Side-chain choices in a nanobody designed against a hydrogenase maturation protease

The target was a hydrogenase maturation protease from Actinomycetes, a member of the enzyme family that trims the large subunit of nickel-iron hydrogenases.

Target sequence: MNRHGTGRRVVIGVGNDYRRDDGFGPLVVAGLAERQASDRRLAAVDLRVSDGEPTRLIDLWTGADVAVVVDAVLDDGHHSGLRYELVLDALNELPEESAASSHGISLGSTVALARALDRLPRRLVVLAVSGSEFGFGEGLTPPVAAAVTPVIERACELVA

Starting nanobody sequence: QVQLVESGGGMVQPGGSLRLSCAASGFNFEVFPMSWVRRAPGKGPEWVSYISTMGTTTLYADSVKGRFTISRDNAKNTLYLQMNSLKPEDTALYYCARSIGIPPGFDYWGQGTQVTVSS

Folding the sequences together gives this model.
Amino acid sequence: MNRHGTGRRVVIGVGNDYRRDDGFGPLVVAGLAERQASDRRLAAVDLRVSDGEPTRLIDLWTGADVAVVVDAVLDDGHHSGLRYELVLDALNELPEESAASSHGISLGSTVALARALDRLPRRLVVLAVSGSEFGFGEGLTPPVAAAVTPVIERACELVA
Amino acid sequence: QVQLVESGGGMVQPGGSLRLSCAASGFNFEVFPMSWVRRAPGKGPEWVSYISTMGTTTLYADSVKGRFTISRDNAKNTLYLQMNSLKPEDTALYYCARSIGIPPGFDYWGQGTQVTVSS
């Protein structure tokens, strides 16, 4: 896509920073905020954190040219630290039944609601990592922690 | 430039109350967890309280539980500490501290505001 500059770009870290791997999204966004002064790809990018509640999440991405949502999902019991990238545009939809979030709110359901309200961003990208520990406490498990820097770099590319 | 400016300290009698504020600027306040840390005369720093980015998780040191309440207003870039039932041992310089890092820790601190509890 050829970017002509003026559209709002937002990165939304979803999760709870005191719930182990559920802190992934917020930690990625905090890392982006630290880079923002020195990385031109992040100039004027709106950096936000959300608990994943559908109406708040829709409010954050409404009107955006690009919205990048960073989230942790429960692993399949075997493979933690895997990264996923899901791209939504006007031609694609996420399944409503997808179990995309560790905090019990399906991103697919939120996208379906936003579509019904005509409040989708022009482009929505979900960057997710599979996590294994979602109990009370600080700190990511090692496989999820290892995904932070690659996901930060990918988010920078997507909003460039 | 990250700046954290504490205010609201002062002298108060035992049993009294104070409300501390911390004005944050130069960074995106709402994407960082925050803490209050205090340093009593002749002692090292002591963590007092923590609040998550959305304000949904709060933690307190045992010595202040039930008496102190941390809160934040992300629209105003301000962190608060309501201190009730103050005791002489609460006398300290109170700092606003930003939690973050990869790895976790405190990376920026304010100048502190003095709280003195004496009769």
């Amino acid at each position: 896509m050829n970017r002509h500059g003026t559209g709002r770009r937002v990165v939304i870290g979803v999760g709870n920073d005191y719930r182990r791997d559920d802190g992934f999204g917020p930690l990625v966004v905090a890392g982006l905020a630290e880079r923002q002064a020195s990385d031109r790809r992040l100039a004027a990018v709106d950096l936000r954190v959300s608990d994943g509640e559908p109406t708040r999440l829709i409010d954050l991405w409404t009107g955006a040219d690009v919205a990048v949502v960073v989230d942790a999902v429960l692993d399949d019991g075997h493979h933690s630290g895997l990264r996923y990238e899901l791209v939504l545009d006007a031609l694609n939809e996420l399944p409503e039944e997808s179990a995309a979030s560790s905090h019990g709110i399906s991103l697919g359901s939120t996208v379906a609601l936003a579509r019904a309200l005509d409040r989708l961003p022009r482009r929505l990208v979900v960057l997710a990592v599979s996590g294994s520990e979602f109990g009370f406490g600080e700190g990511l498990t090692p496989p999820v922690a290892a995904a932070v820097t690659p996901v930060i770099e990918r988010a920078c590319e997507l909003v460039a | 430039q990250v700046q954290l400016v504490e205010s609201g300290g002062g002298m108060v009698q035992p049993g009294g109350s104070l409300r501390l504020s911390c004005a944050a600027s130069g960074f995106n306040f709402e994407v960082f967890p925050m803490s209050w840390v205090r340093r009593a005369p002749g002692k090292g720093p002591e963590w007092v309280s923590y609040i998550s980015t959305m304000g949904t998780t709060t933690l307190y040191a045992d010595s202040v539980k039930g008496r102190f309440t941390i809160s934040r207003d992300n629209a105003k870039n301000t962190l608060y500490l309501q201190m009730n039932s103050l005791k002489p041992e609460d006398t300290a310089l109170y700092y606003c501290a930003r939690s973050i890092g990869i790895p976790p820790g405190f990376d920026y601190w304010g100048q502190g505001t003095q709280v003195t509890v004496s009769s």

The site on the target comprised a helical stretch from Pro26 to Glu34, the helical residues Ala145 and Val148, a strand from Leu47 to Ser50, and loops carrying Asn16, Asp17, Tyr18, Asp51, Glu138 and Gly139. Residues are numbered sequentially along each chain, not by an antibody scheme.

Each step altered the nanobody's binding loops (CDRs) and compared the variant with the incumbent, the best design up to that point. All structures and outcomes described here were computed predictions, and none was measured by experiment.

1. The substitution S52M, in CDR2, ranked lower than the starting design. Neither version could be placed reliably on the target, so the cost of exchanging a small hydroxyl side chain for a long, nonpolar one could not be traced to any contact.

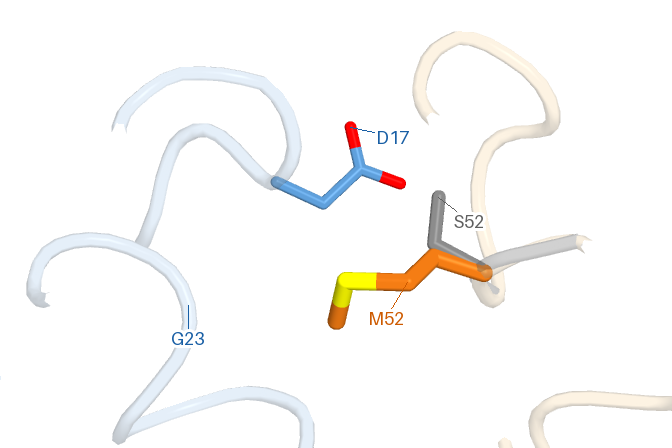
S52M near target Asp17 and Gly23, with the old binder laid onto the new pose, the old side chain in gray, the new one in orange and target residues in blue. Here and below, any dashes link polar atoms that lie close in one sampled model; the description keeps to bonds found in a majority of the models.

2. With V31I, in CDR1, predicted affinity decreased. Isoleucine kept valine's branched, hydrophobic character and added one carbon. The result hinted at a size limit, although the binding geometry was too uncertain to show one.

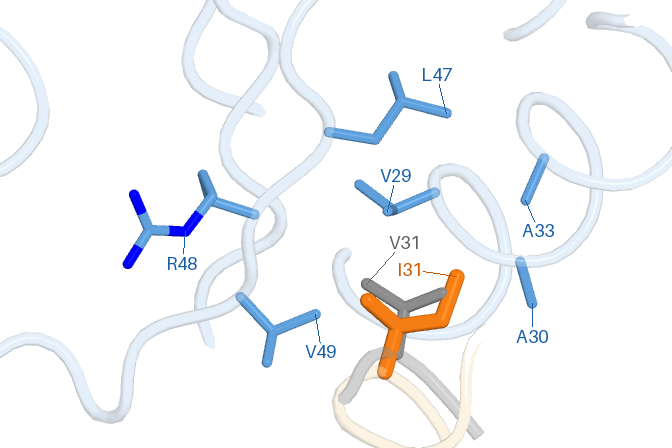
V31I with target Val29, Ala30, Ala33 and the strand from Leu47 to Val49.

3. T57F, in CDR2, was expected to hurt binding. A large aromatic ring replaced a small polar side chain, but with no dependable model of either complex, the reason for the decline remained open.

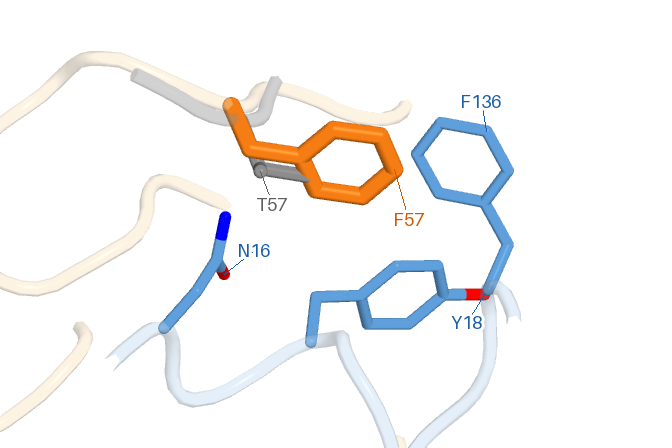
T57F beside target Asn16, Tyr18 and Phe136.

4. M54N, also in CDR2, ranked lower. The nanobody's placement was again unresolved. Because a polar amide had replaced a nonpolar chain, a preference for hydrophobic character at this position was a tentative inference.

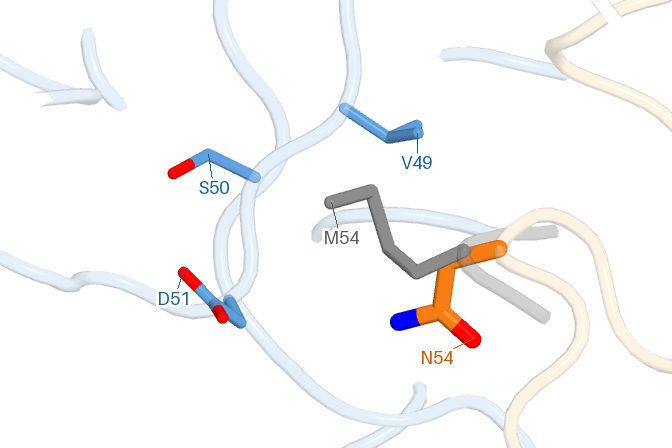
M54N with target Val49, Ser50 and Asp51.

5. F32Y, in CDR1, left predicted affinity about the same. The added hydroxyl made no evident difference to a design that lacked a well-defined binding mode with or without it. The starting sequence remained the incumbent.

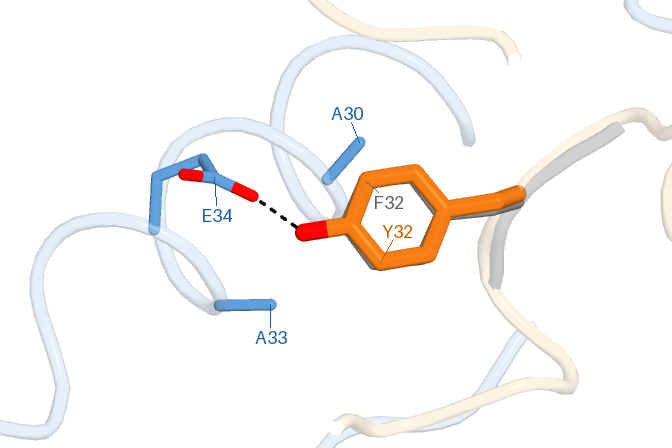
F32Y alongside target Ala30, Ala33 and Glu34.

6. T57G was expected to reduce affinity. Glycine removed this CDR2 side chain and allowed the backbone more freedom. There were no trustworthy contacts to interpret, but threonine had now outranked both a larger and a smaller replacement.

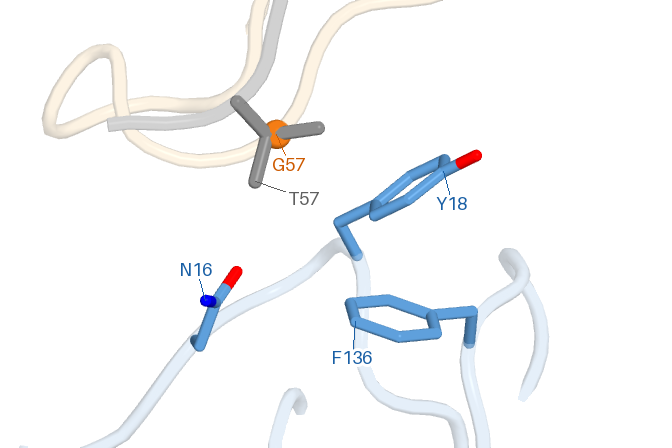
T57G near target Asn16, Tyr18 and Phe136.

7. S52N and M54L were made together in CDR2, and predicted affinity increased. The nanobody, previously without a clear placement, now adopted a well-defined one. Its Asn52 formed hydrogen bonds with target Asn16 and Asp17 and rested against the latter, while its Leu54 lay against target Val49, Ser50 and Asp51. An amide that can both donate and accept hydrogen bonds plausibly suited the polar loop, and leucine offered a nonpolar surface to the end of the strand. Neither substitution was tested alone, so the credit belonged to the pair. Both were carried forward in the new incumbent.

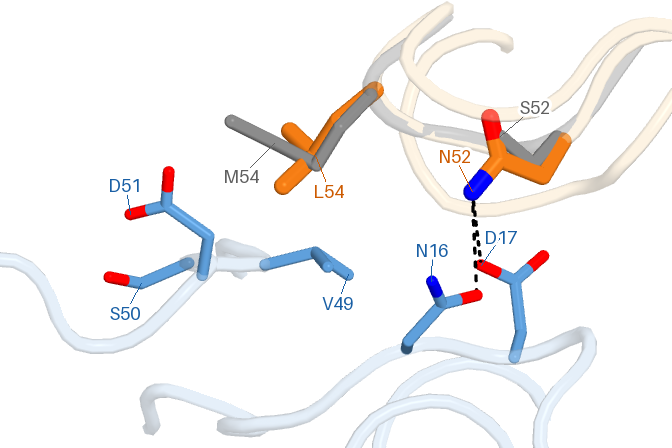
S52N and M54L with target Asn16, Asp17, Val49, Ser50 and Asp51.

8. P33A in CDR1, combined with L54Y in CDR2, ranked far lower than the incumbent. The nanobody's Pro33 had only grazed target Asp17, whereas its Leu54 had covered target Val49 to Asp51. The variant had no reliable binding mode. Losing proline's rigidity or adding tyrosine's bulk could have been responsible, and this step could not separate the two.

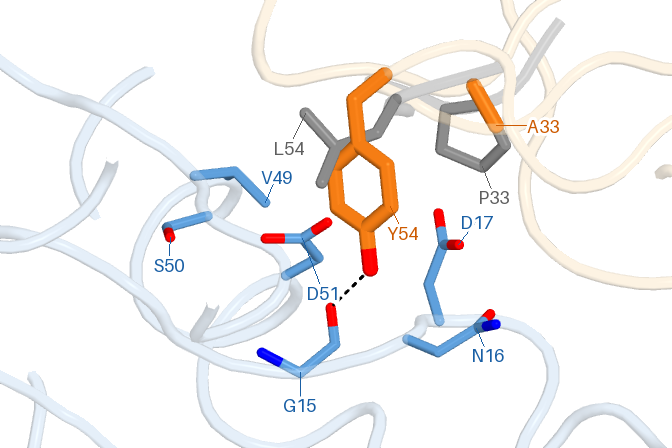
P33A and L54Y with the target segments Gly15 to Asp17 and Val49 to Asp51.

9. The CDR2 substitution T53Y was expected to reduce affinity sharply. The nanobody's Thr53 had sat against target Asp17 and held it with hydrogen bonds, including one involving backbone. With tyrosine, the complex became uncertain. Tyrosine also bears a hydroxyl, but much farther from the main chain, and it probably could not reproduce threonine's close-range geometry.

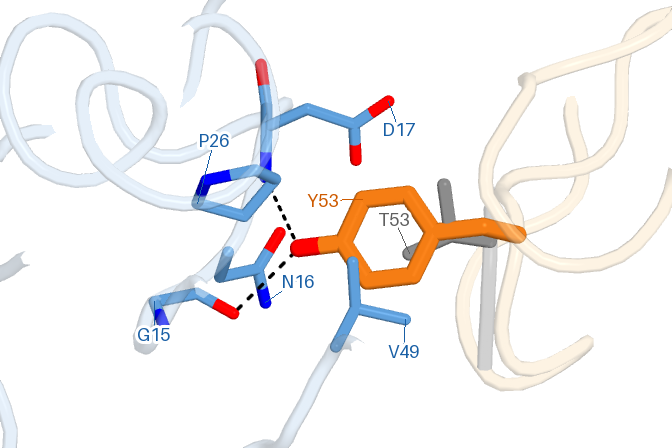
T53Y among target Gly15, Asn16, Asp17, Pro26 and Val49.

10. When V31K and F32Y were introduced into CDR1, predicted affinity decreased steeply. In the incumbent, Val31 had nestled against target Val29 and Val49, and Phe32 had lain along target Ala30, Ala33 and Glu34. The variant could not be positioned with confidence. Lysine was the likelier cause, since it brought a charge to a hydrophobic patch. F32Y had been neutral in step 5, but that result came from a design without a defined interface and did not clear it here.

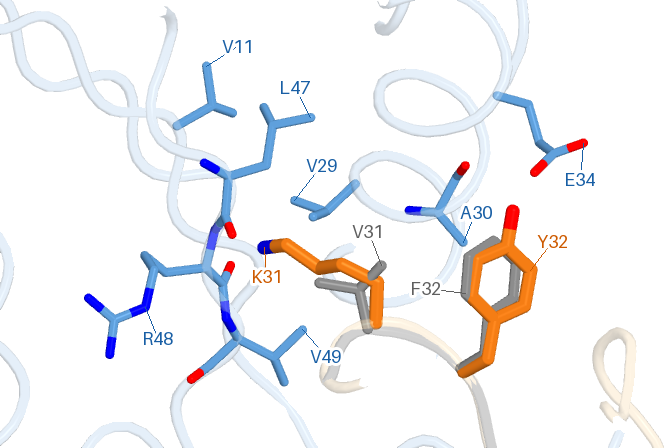
V31K and F32Y, with the variant laid onto the earlier design's pose, near target Val29, Ala30, Glu34, Leu47 and Val49.

11. T57G, now applied to the incumbent carrying Asn52 and Leu54, ranked far lower. The nanobody's Thr57 had leaned on target Tyr18, and the glycine variant had no dependable orientation. Lost packing against the ring, a looser CDR2, or both could have explained the result, which agreed in direction with step 6.

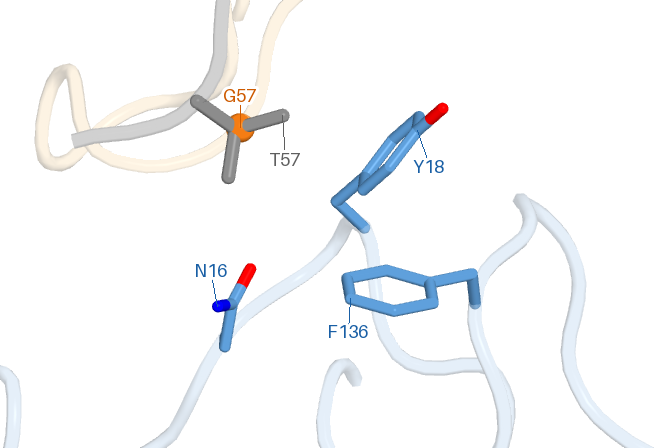
T57G with target Tyr18, Asn16 and Phe136.

12. The CDR2 pair L54R and T57F was expected to hurt binding greatly. The incumbent's contacts, Leu54 with target Val49 to Asp51 and Thr57 with target Tyr18, gave way to an unresolved complex. Arginine might in principle have paired with target Asp51, and phenylalanine might have stacked on target Tyr18, but no benefit emerged. Both were perhaps too large for their positions, although their separate effects here were unknown.

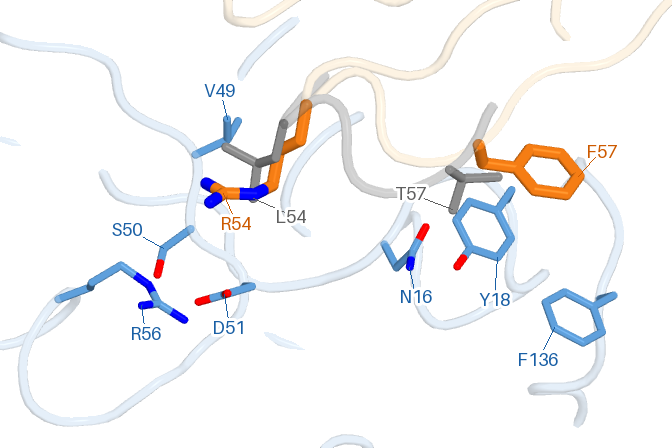
L54R and T57F with target residues including Asn16, Tyr18, Val49, Asp51 and Arg56.

13. I100F, in CDR3, was expected to enhance affinity greatly. The nanobody's Ile100 had made no consistent contact, whereas Phe100 lay against Leu27, Ala30, Gly31 and Glu34 of the target helix. Alanine and glycine leave a shallow, open patch on a helix, which a flat ring could plausibly reach and cover better than isoleucine. Elsewhere, the nanobody's Pro104 gained contact with target Gly139, and its Tyr50 lost a hydrogen bond to target Glu138. The new packing apparently outweighed that loss, and this variant became the incumbent.

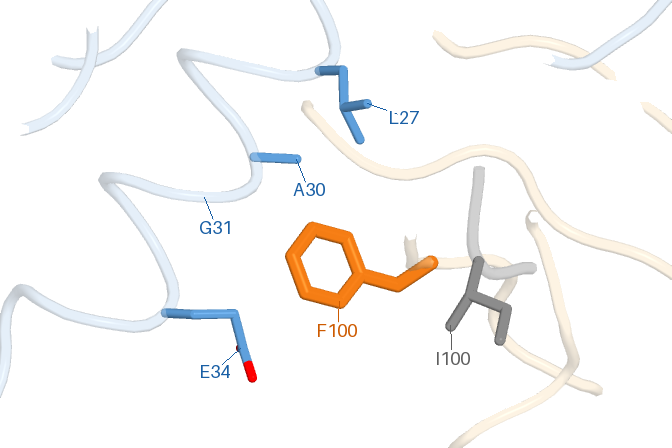
I100F with target Leu27, Ala30, Gly31 and Glu34.

14. The variant with N28I in CDR1 and N52K in CDR2 ranked far lower. Its Ile28 packed against target Ala33 and Leu47, which the asparagine had only brushed. Its Lys52, however, made only glancing contact with target Asn16 and Asp17, where Asn52 had formed hydrogen bonds. The nanobody also shifted, and its Thr57 left target Tyr18. The disruption of CDR2 seemed the likelier cause, though neither substitution was isolated. A positive charge near an aspartate had not been enough to produce a salt bridge.

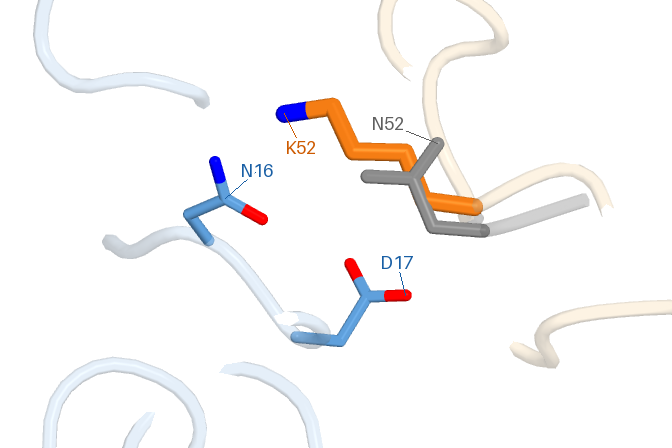
N52K beside target Asn16 and Asp17.

15. With P33H, in CDR1, predicted affinity decreased markedly. The nanobody's Pro33 had touched target Asp17 only lightly, yet the histidine variant had no settled placement. So small a contact did not explain so large an effect. Proline may have shaped the loop, or histidine may have lacked room.

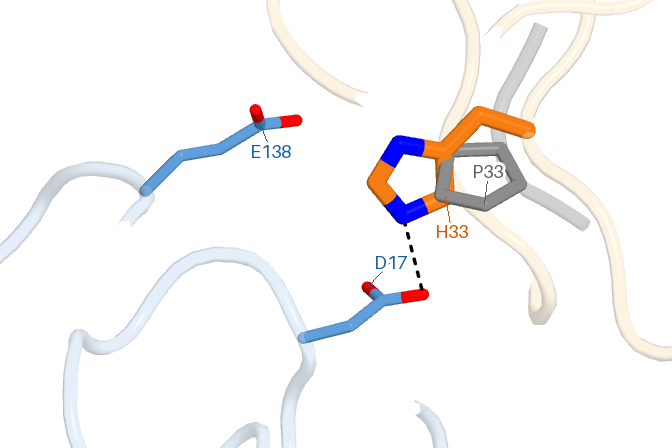
P33H with target Asp17 and Glu138.

16. V31E, in the same loop, was expected to reduce affinity severely. The nanobody's Val31 had rested on target Val29 and Val49, and no credible complex was obtained with glutamate. Together with step 10, this suggested that the patch tolerated neither sign of charge. The decline with isoleucine in step 2 suggested that size mattered as well.

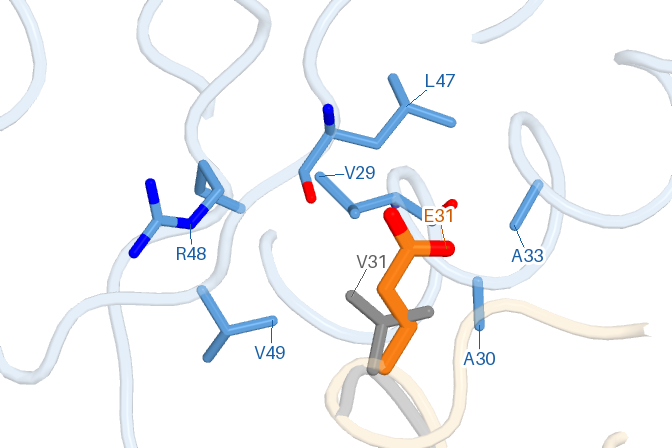
V31E, with the variant laid onto the earlier design's pose, near target Val29, Ala33, Leu47, Arg48 and Val49.

17. L59V, in CDR2, ranked higher and became the incumbent. Leucine and valine both packed against target Tyr18. Elsewhere, the nanobody's Pro33 settled more fully against target Asp17, while its Asn52 lost the hydrogen bond to that residue but kept the one to target Asn16. The shorter side chain may have permitted a small adjustment in fit, although the contacts did not clearly account for the gain.

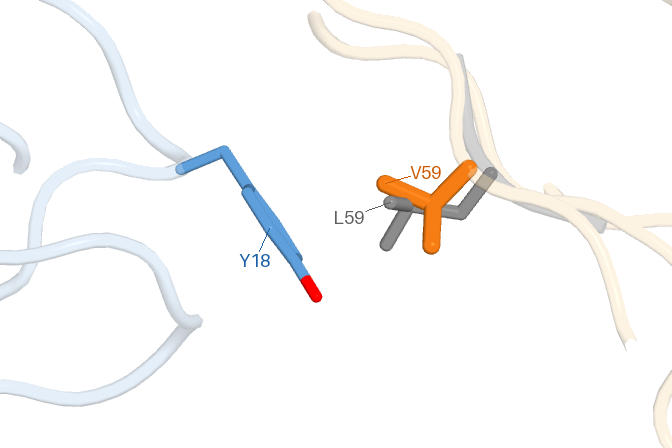
L59V next to target Tyr18.

The best design of the series carried S52N, M54L, L59V and I100F. It ranked far higher than the starting nanobody, and its interface was predicted with confidence.

Final nanobody sequence: QVQLVESGGGMVQPGGSLRLSCAASGFNFEVFPMSWVRRAPGKGPEWVSYINTLGTTTVYADSVKGRFTISRDNAKNTLYLQMNSLKPEDTALYYCARSFGIPPGFDYWGQGTQVTVSS

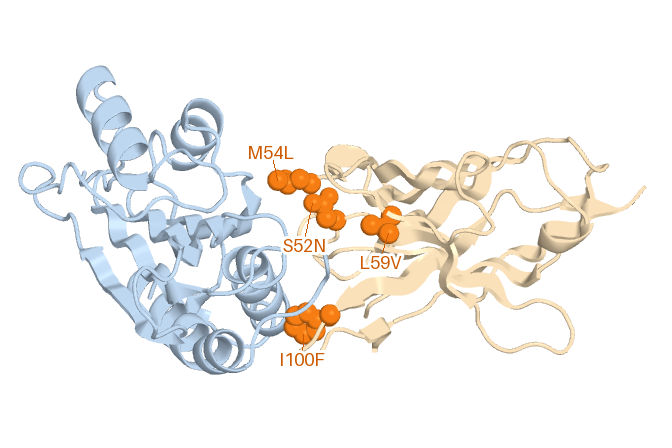
The whole final complex, with the target in pale blue, the nanobody in pale orange and the side chains that differ from the start as orange spheres.

At the target loop from Asn16 to Tyr18, the predictions favored compact side chains. The nanobody's Asn52, Thr53 and Thr57 supplied short, neutral hydrogen-bonding groups, while its Pro33 and Val59 provided packing. Around target Val29 and Val49, they favored modest aliphatic residues, namely the nanobody's Val31 and Leu54.

Along the target helix, the favored design placed aromatic rings at nanobody positions 32 and 100. Its Arg98 formed a salt bridge with target Glu34, although its Asp107 put a like charge nearby. Its Ile102 met target Leu27, Ala145 and Val148, and its Tyr50 and Pro104 both reached target Glu138. Positions 50, 98, 102, 104 and 107 were never varied, so their roles rested on the modelled structure alone.

The predictions argued against charge or extra bulk at nanobody position 31, replacing the proline at 33, a large ring at 53, and either glycine or phenylalanine at 57. Partly on the evidence of paired substitutions, they also disfavored long side chains at 52 and polar or bulky ones at 54. Overall, they favored a binder that offered short polar groups to the target's loop, compact hydrophobic groups to its strand and flat aromatic surfaces to its helix.